# Editing a nanobody against a Clostridium single-stranded DNA-binding protein

The target is a single-stranded DNA-binding protein from Clostridium: MNKVNLIGRVTKNIELSTYGEEGKYAKFFIAINEYNKNKKEKLTDFIQIVAWGNNAVFLSKYVNKGDLIGIEGKLKTKTYNRDGMKKYSTEIHINHCDLIKKVEKKIG

The starting nanobody, numbered sequentially along its chain: QVQLQESGGGVVGPGGSLRLACAFSGRTSSISIMAWFRQTPGEERDFVAAIFWRSGATSYGDFVEGRFTITRDNAKNTVNLQMNFLKPEDTADYYCAAAVRLSSDRLEEYWGQGTQVTVSS

A model of the two together, with the target as the first chain:
């Protein structure tokens, strides 16, 4: 089983990218905060997300920096060559995403 | 349409516990995520906890520090927030929210009216 559920804040506005004639995708990061009781400090993980097709269009249209989103997807390992060495990166490929809460503007 | 109503708020001393309930009704088959937020006057709502409706996976805000537990009760059609070891800084209005996906490009968020939690000595 390869299933991932994440809730995090979008770190910057999401740009819609294209490939081929009609392919659409978006790559971005979400910030996931947690509190470390032992250090009494907030810890943040930045997780790379990849969205395709309608999910990419939805995210680029409706989700801005700071918005809280929920993601259902799977882990994917990307392998690439850098300086003649095989490298690995891990990213989340979205199956489904939802806007949980937009950033509220302060009044006054 | 999804309708949400919170209950279970009240006044408790430091270190005490409260159990909030969010009753949900209406077009609930489209619910994707149920969540709790809290708000003090003049501030934006802070994320407290969420549950993914299909998988049951849960997530918590950083200030929760393992003290709160979100669960769902299918028999009562509620989503509950068990709050333990309450601190004065947990004093806020607590809101239930639902993220609802109606189509590939139509998403709605629904909110309850809120329930006040006050932690005082």
């Amino acid at each position: 089983m390869n299933k991932v559920n994440l809730i995090g804040r979008v770190t910057k506005n999401i740009e819609l990218s294209t490939y081929g004639e009609e392919g659409k995708y978006a790559k971005f990061f979400i910030a996931i905060n947690e509190y470390n009781k032992n250090k009494k400090e907030k810890l943040t993980d930045f997780i790379q997300i990849v969205a395709w097709g309608n999910n990419a269009v939805f995210l680029s249209k409706y989700v801005n920096k700071g918005d809280l989103i929920g993601i259902e997807g799977k882990l994917k390992t990307k392998t690439y060559n850098r300086d003649g060495m095989k490298k690995y990166s891990t990213e989340i490929h979205i199956n489904h995403c939802d806007l949980i809460k937009k950033v509220e503007k302060k009044i006054g | 349409q999804v309708q949400l109503q919170e209950s279970g708020g009240g006044v408790v001393g430091p270190g005490g516990s409260l159990r909030l309930a969010c009753a949900f009704s209406g077009r609930t088959s489209s619910i994707s995520i149920m969540a709790w937020f809290r708000q003090t006057p003049g501030e934006e709502r802070d994320f407290v906890a969420a549950i993914f409706w299909r998988s049951g996976a849960t997530s918590y805000g950083d200030f929760v520090e393992g003290r709160f537990t979100i669960t769902r009760d299918n028999a009562k059609n509620t989503v509950n927030l068990q709050m333990n070891f309450l601190k004065p800084e947990d004093t806020a209005d607590y809101y239930c929210a639902a993220a609802v996906r109606l189509s590939s490009d139509r998403l709605e968020e629904y909110w309850g009216q809120g329930t006040q939690v006050t932690v005082s000595s």

Every structure here is computed, and the binding outcomes are predictions drawn from those structures, not measurements.

## Round 1: F52→Y/R101→K

Carrying F52→Y/R101→K, the binder is predicted to bind more weakly than the baseline, the starting design. F52 in CDR2 lies across target strand residues N5, L6, I7, G70, I71 and E72, while R101 in CDR3 rests against target H96 and hydrogen-bonds to the C97 backbone. The variant has no reliable pose, and either swap could be responsible.

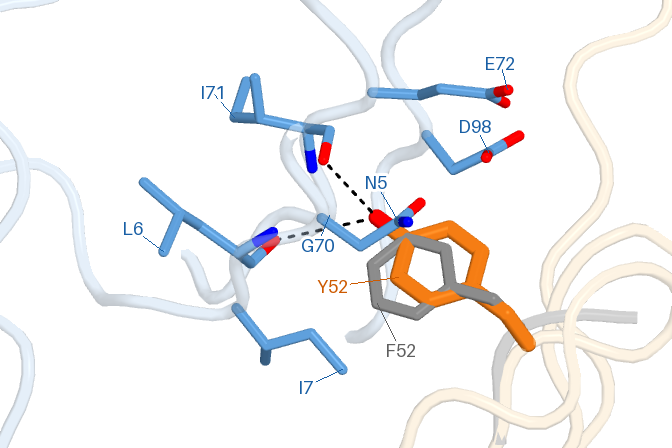
F52→Y beside target N5, I7, G70 and E72, with the old side chain gray, the new one orange and target residues blue. Throughout, dashed lines are the polar contacts of just the one model drawn; some don't hold up in repeat predictions, and the text doesn't count them.

## Round 2: I33→Y

I33→Y is flagged for a predicted affinity loss. I33 in CDR1 makes a nonpolar contact with target I100. With tyrosine there, the binder cannot be placed confidently, perhaps because the ring needs more room than this spot offers.

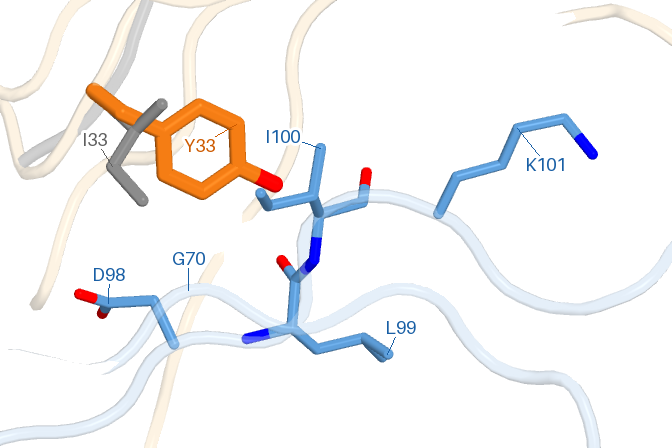
I33→Y laid onto the earlier pose, near target G70, D98 and I100.

## Round 3: F52→Q/D105→M

F52→Q/D105→M yields a binder predicted to be about equivalent to the baseline, which stays. Q52 keeps contact with target I7 and hydrogen-bonds to the backbone of target L6 and I71. In CDR3, M105 retains aspartate's backbone hydrogen bond to target Y62 and adds contact with K61.

Elsewhere, binder R101 gains a bond to target N55, while binder F37, L107 and W111 each lose some packing. New polar bonds may offset lost nonpolar contact, but the swaps' effects cannot be separated.

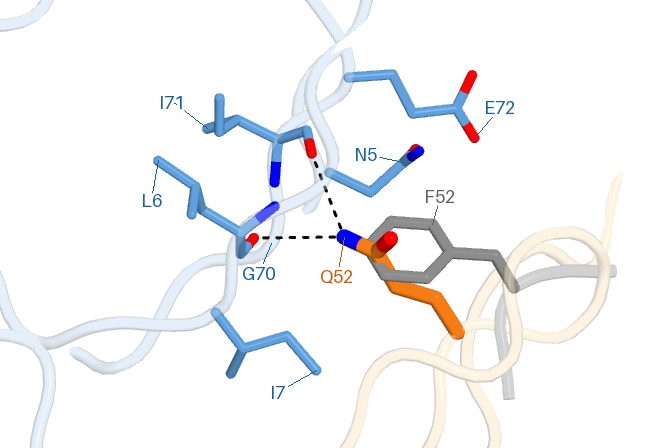
F52→Q among target L6, I7 and I71.

## Round 4: R101→Y

With R101→Y, the modelled interaction is weaker than the baseline's. No dependable pose emerges. Arginine's long, flexible side chain reaches target H96 and the C97 backbone, an arrangement that a rigid ring probably cannot copy.

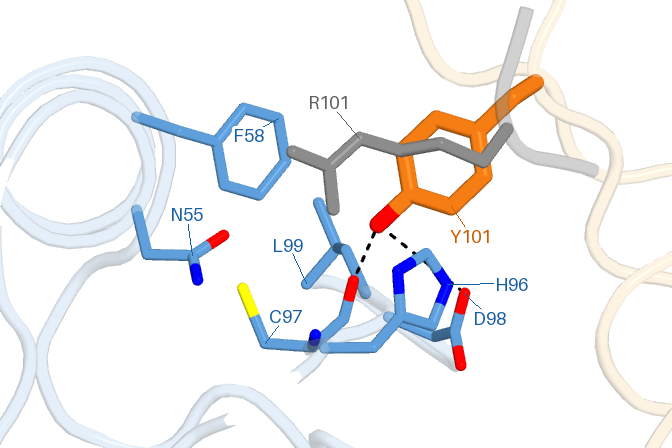
R101→Y near target N55, H96 and C97.

## Round 5: I33→L

The prediction for I33→L is a drop in affinity. Leucine matches isoleucine in size and greasiness, yet the binder's placement becomes uncertain. The fit against target I100 may therefore depend on shape, including where the side chain branches.

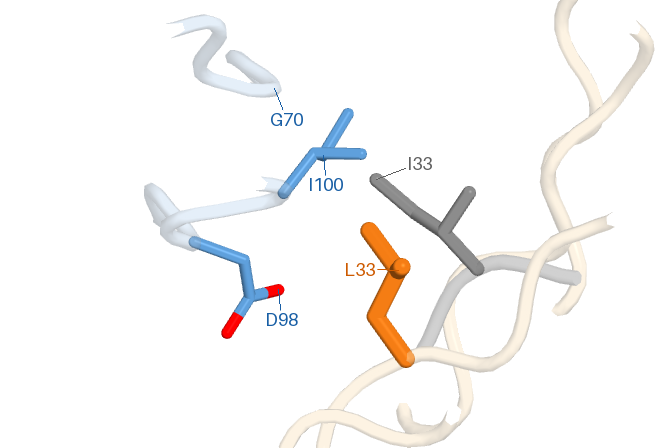
I33→L near target G70, D98 and I100.

## Round 6: S59→L/R101→V

S59→L/R101→V gives a looser predicted binder, with no trustworthy pose. S59 in CDR2 sits against target I7, a seemingly natural partner for leucine. But valine removes R101's reach toward the target C97 backbone, so this round says little about leucine alone.

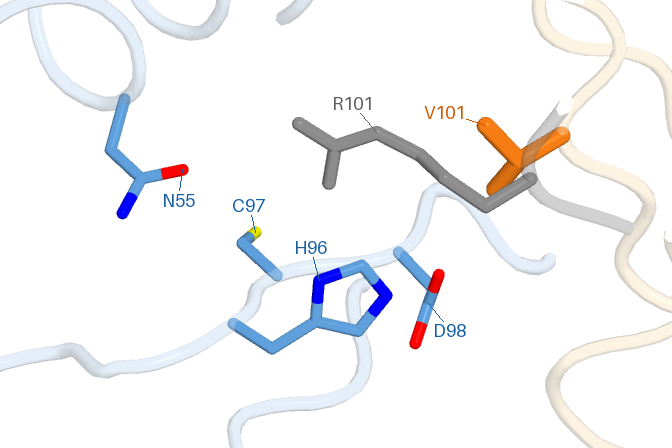
R101→V near target N55, H96, C97 and D98.

## Round 7: S104→A

Carrying S104→A, the binder is expected to roughly match the baseline, so the swap is not kept. This CDR3 serine only grazes N54 and F58 on the target helix, and alanine still grazes F58. The hydroxyl appears to contribute little here.

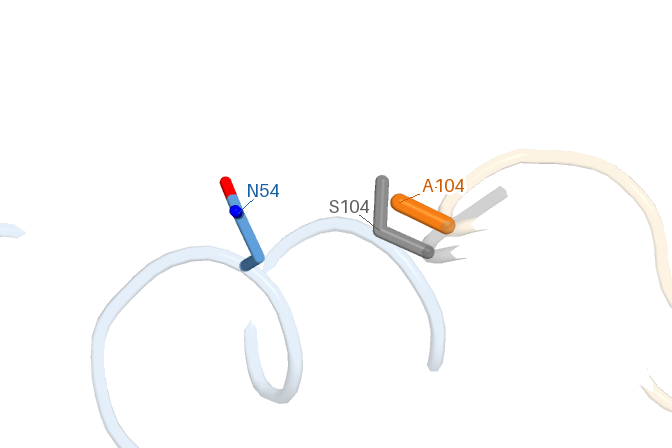
S104→A beside target N54.

## Round 8: S59→D

S59→D signals a predicted affinity gain and enters the baseline. Serine packs against target I7, whereas aspartate only brushes it, and binder F52 loses contact with target L6. These contacts do not explain the improvement.

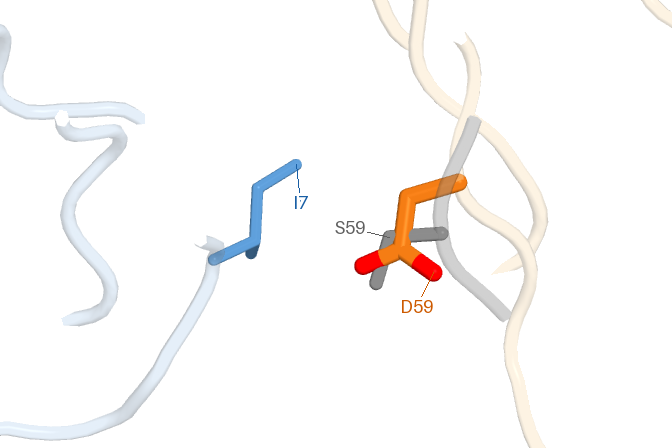
S59→D beside target I7.

## Round 9: S32→G/E109→Q

S32→G/E109→Q yields a tighter predicted binder, and both swaps carry forward. In CDR1, glycine gives up serine's hydrogen bond to target D98. In CDR3, glutamine loses glutamate's bond to the target K102 backbone and sits lightly along L99 to K102. Binder R106 gains contact with target Y62.

Easier settling of the loops might outweigh the lost bonds, though neither swap can take the credit alone.

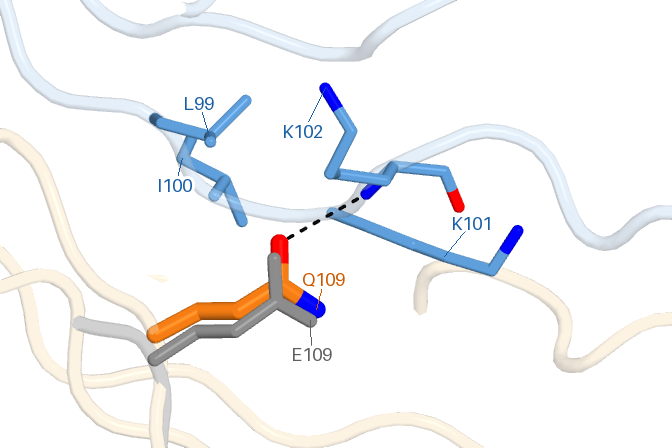
E109→Q along target L99, I100, K101 and K102.

## Round 10: A99→V

With A99→V, the computed interaction is far weaker than the baseline's. This CDR3 alanine just reaches target D98 and L99, and valine leaves no credible pose. A light contact need not mean spare room: the extra methyl groups may crowd the target strand or the binder's own loop.

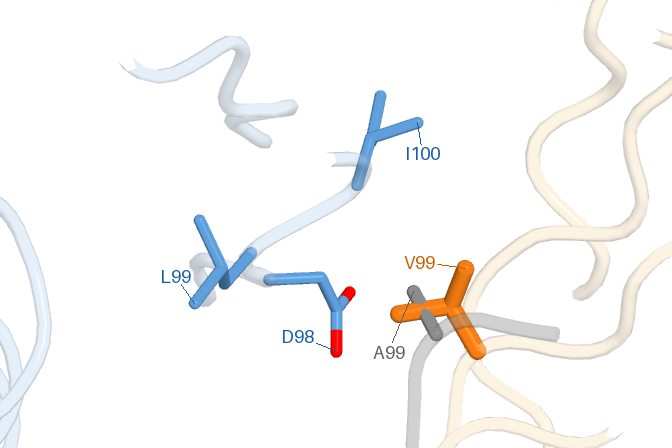
A99→V facing target D98, L99 and I100.

## Round 11: R101→I

R101→I is marked as a predicted affinity loss. In the current baseline, R101 hydrogen-bonds to N55 on the target helix. Isoleucine cannot, and only skims target H96, C97 and D98, while binder R106 loses contact with target Y62. Together with the earlier swaps here, this suggests a need for arginine's reach and hydrogen-bonding tip.

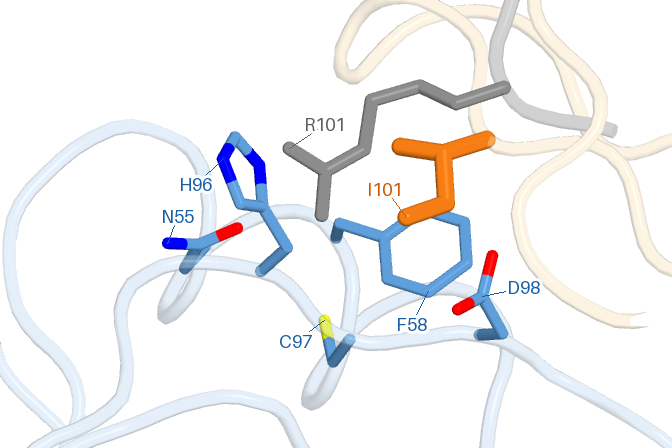
R101→I near target N55, H96, C97 and D98.

## Round 12: F52→N

F52→N produces a binder predicted to hold more loosely. Phenylalanine covers target N5, I7, G70 and E72, while asparagine makes only glancing contacts. The pose shifts: binder F47 picks up target R9, but framework residues F37 and E44 lose their packing and salt bridge, respectively, with target K101.

Asparagine may be too short to span this patch. The longer glutamine reached the target backbone in round 3, albeit alongside another swap.

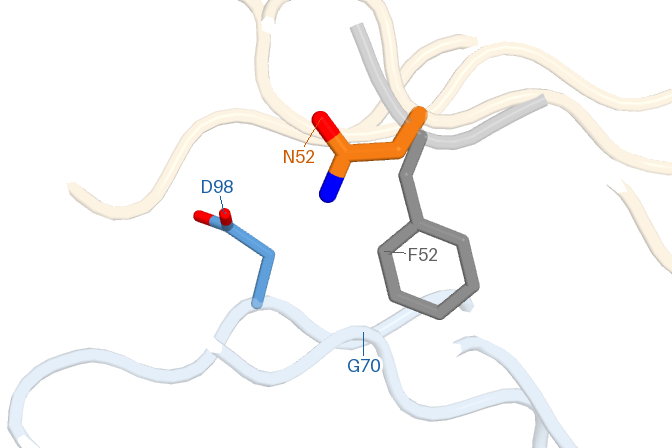
F52→N near target G70 and D98, with the old binder laid onto the new pose.

## Round 13: D105→Y

Carrying D105→Y, the binder is modelled as about level with the baseline, which is retained. Aspartate is only loosely in touch with target N54, F58 and Y62. Tyrosine packs against F58 and makes a backbone hydrogen bond to Y62, but binder R106 loses its Y62 contact. The gains and loss may cancel.

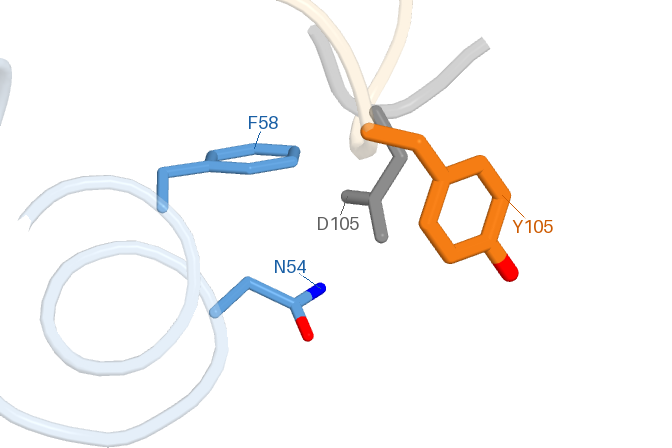
D105→Y beside target N54 and F58.

## Round 14: I33→F

I33→F draws a warning of a large predicted affinity loss. Isoleucine now nestles among target G70, D98 and I100, and phenylalanine leaves the pose unresolved. Like tyrosine and leucine before it, it points to a site that is particular about shape.

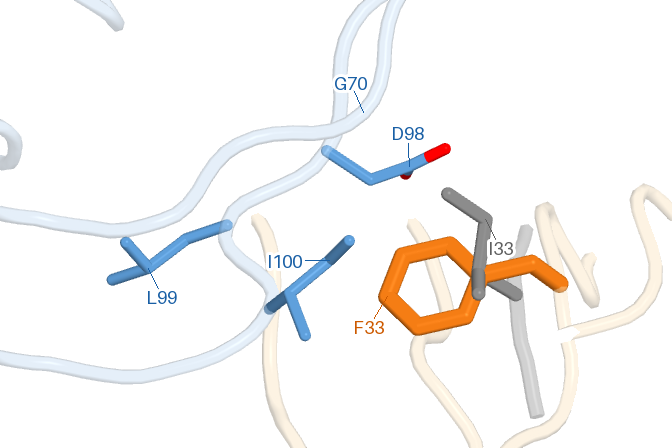
I33→F among target G70, D98, L99 and I100.

## Round 15: S30→G

S30→G makes for a tighter predicted binder and joins the baseline. Neither residue at this CDR1 position touches the target consistently. The gains appear elsewhere: R54 in CDR2 packs against target E72 and forms a salt bridge with D98, and binder Q109 settles against target L99. Glycine's backbone freedom may help the neighbouring loops adjust.

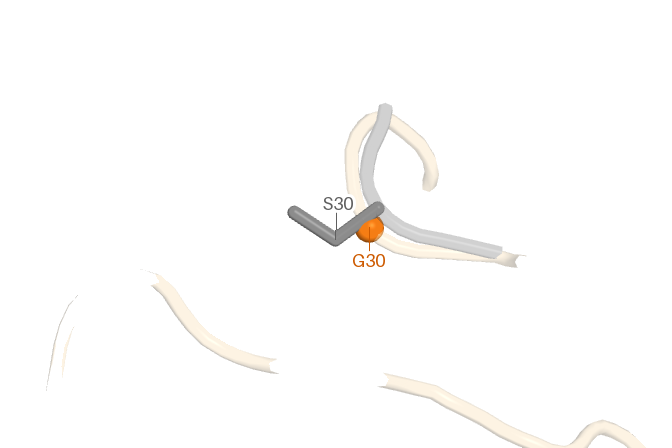
S30→G, with no target residue close enough to draw.

## Round 16: I33→Y/L107→K

With I33→Y/L107→K, the predicted interaction is much weaker than the baseline's, and no convincing pose is found. I33 fits against target G70, D98 and I100, while L107 in CDR3 meets the nonpolar patch of target F58, Y62 and L99. Burying lysine's charge could be costly, but I33→Y already hurt on its own, so lysine's share is unknown.

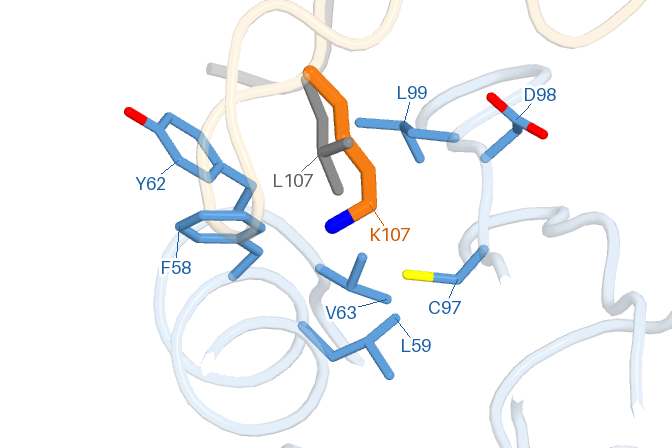
L107→K laid onto the earlier pose, near target F58, Y62 and L99.

## Round 17: L107→W/E108→F

L107→W/E108→F is flagged for a steep predicted fall in affinity. L107 occupies the target's F58, Y62 and L99 patch, while binder E108 hardly reaches L99. The variant cannot be placed with confidence. Adjacent large rings may overcrowd CDR3, though either could be the cause.

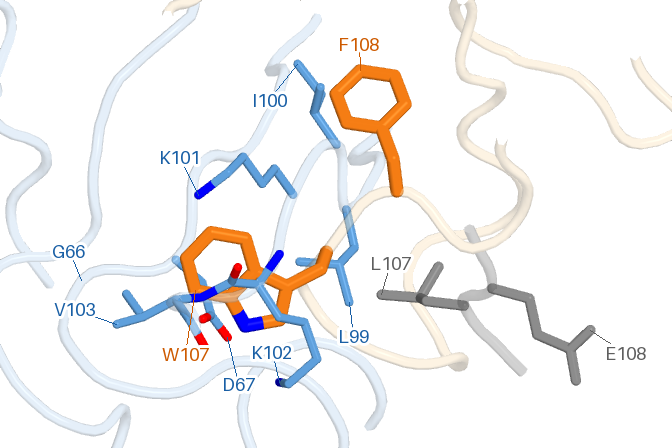
L107→W/E108→F laid onto the earlier pose, near target L99, I100, K101 and K102.

## Round 18: L107→N

L107→N yields a tighter predicted binder and becomes part of the baseline. Asparagine keeps leucine's contact with target F58 but lets go of Y62 and L99, and binder R106 also leaves Y62. In exchange, binder D105 forms a salt bridge with target K61, R101 bonds to the target C97 backbone, and framework D62 meets target Y35.

A compact, neutral side chain may let CDR3 seat its polar groups better, even beside a greasy patch.

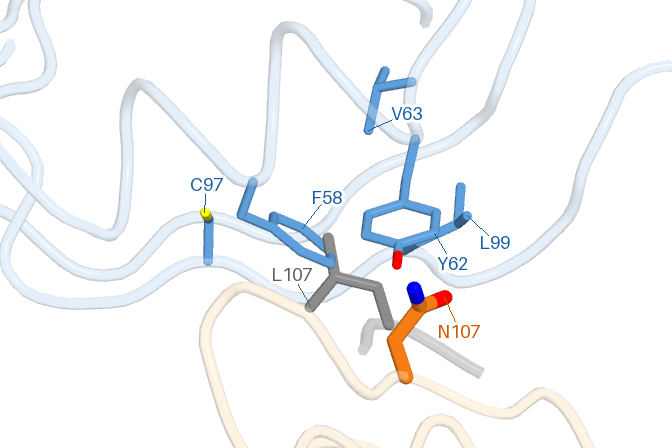
L107→N beside target F58, Y62 and L99.

## Round 19: S103→N

Carrying S103→N, the binder is predicted to be on a par with the baseline, and the swap is dropped. Both residues at this CDR3 position only brush target F58. Binder R101 gains contact with target H96, and S104 with target V57 and F58, without a clear overall benefit.

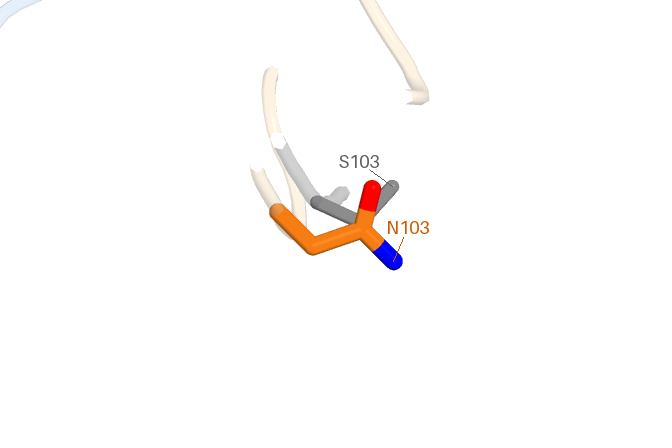
S103→N, with no target residue near enough to draw.

## What this target wants from a binder

The best design is the round 18 baseline, carrying S30→G/S32→G/S59→D/L107→N/E109→Q. It has a confidently modelled interface and is predicted to bind far better than the start.

Its sequence: QVQLQESGGGVVGPGGSLRLACAFSGRTSGIGIMAWFRQTPGEERDFVAAIFWRSGATDYGDFVEGRFTITRDNAKNTVNLQMNFLKPEDTADYYCAAAVRLSSDRNEQYWGQGTQVTVSS

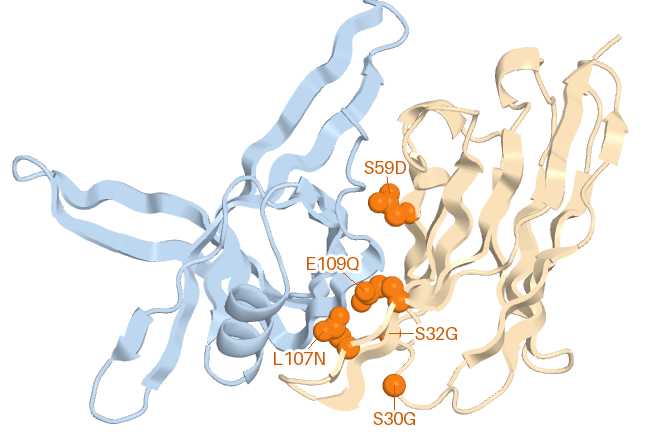
The final complex, with the target pale blue, the binder pale orange and side chains that differ from the start as orange spheres.

On the target's strands, the predictions favor well-fitted nonpolar side chains. Binder I33 sits against target G70, D98 and I100, and binder F52 spans target N5, I7, G70 and E72. Framework F37, F47 and W111, never varied here, extend this contact over target I7, L68, I100 and K101.

Around that core, the models favor polar partners. Binder R101 links target N55 and the C97 backbone, and binder Q109 bonds to the target L99 backbone. Salt bridges join binder R54 to target E72 and D98, binder E44 to target K101, and binder D105 to target K61, although position 105 tolerated substitution in earlier baselines.

Elsewhere in the binder, the predictions prefer glycine at 30, aspartate at 59, asparagine at 107, and G32 paired with Q109. They argue against replacing I33 or R101, shortening F52 to asparagine, enlarging A99, or putting large rings at both 107 and 108.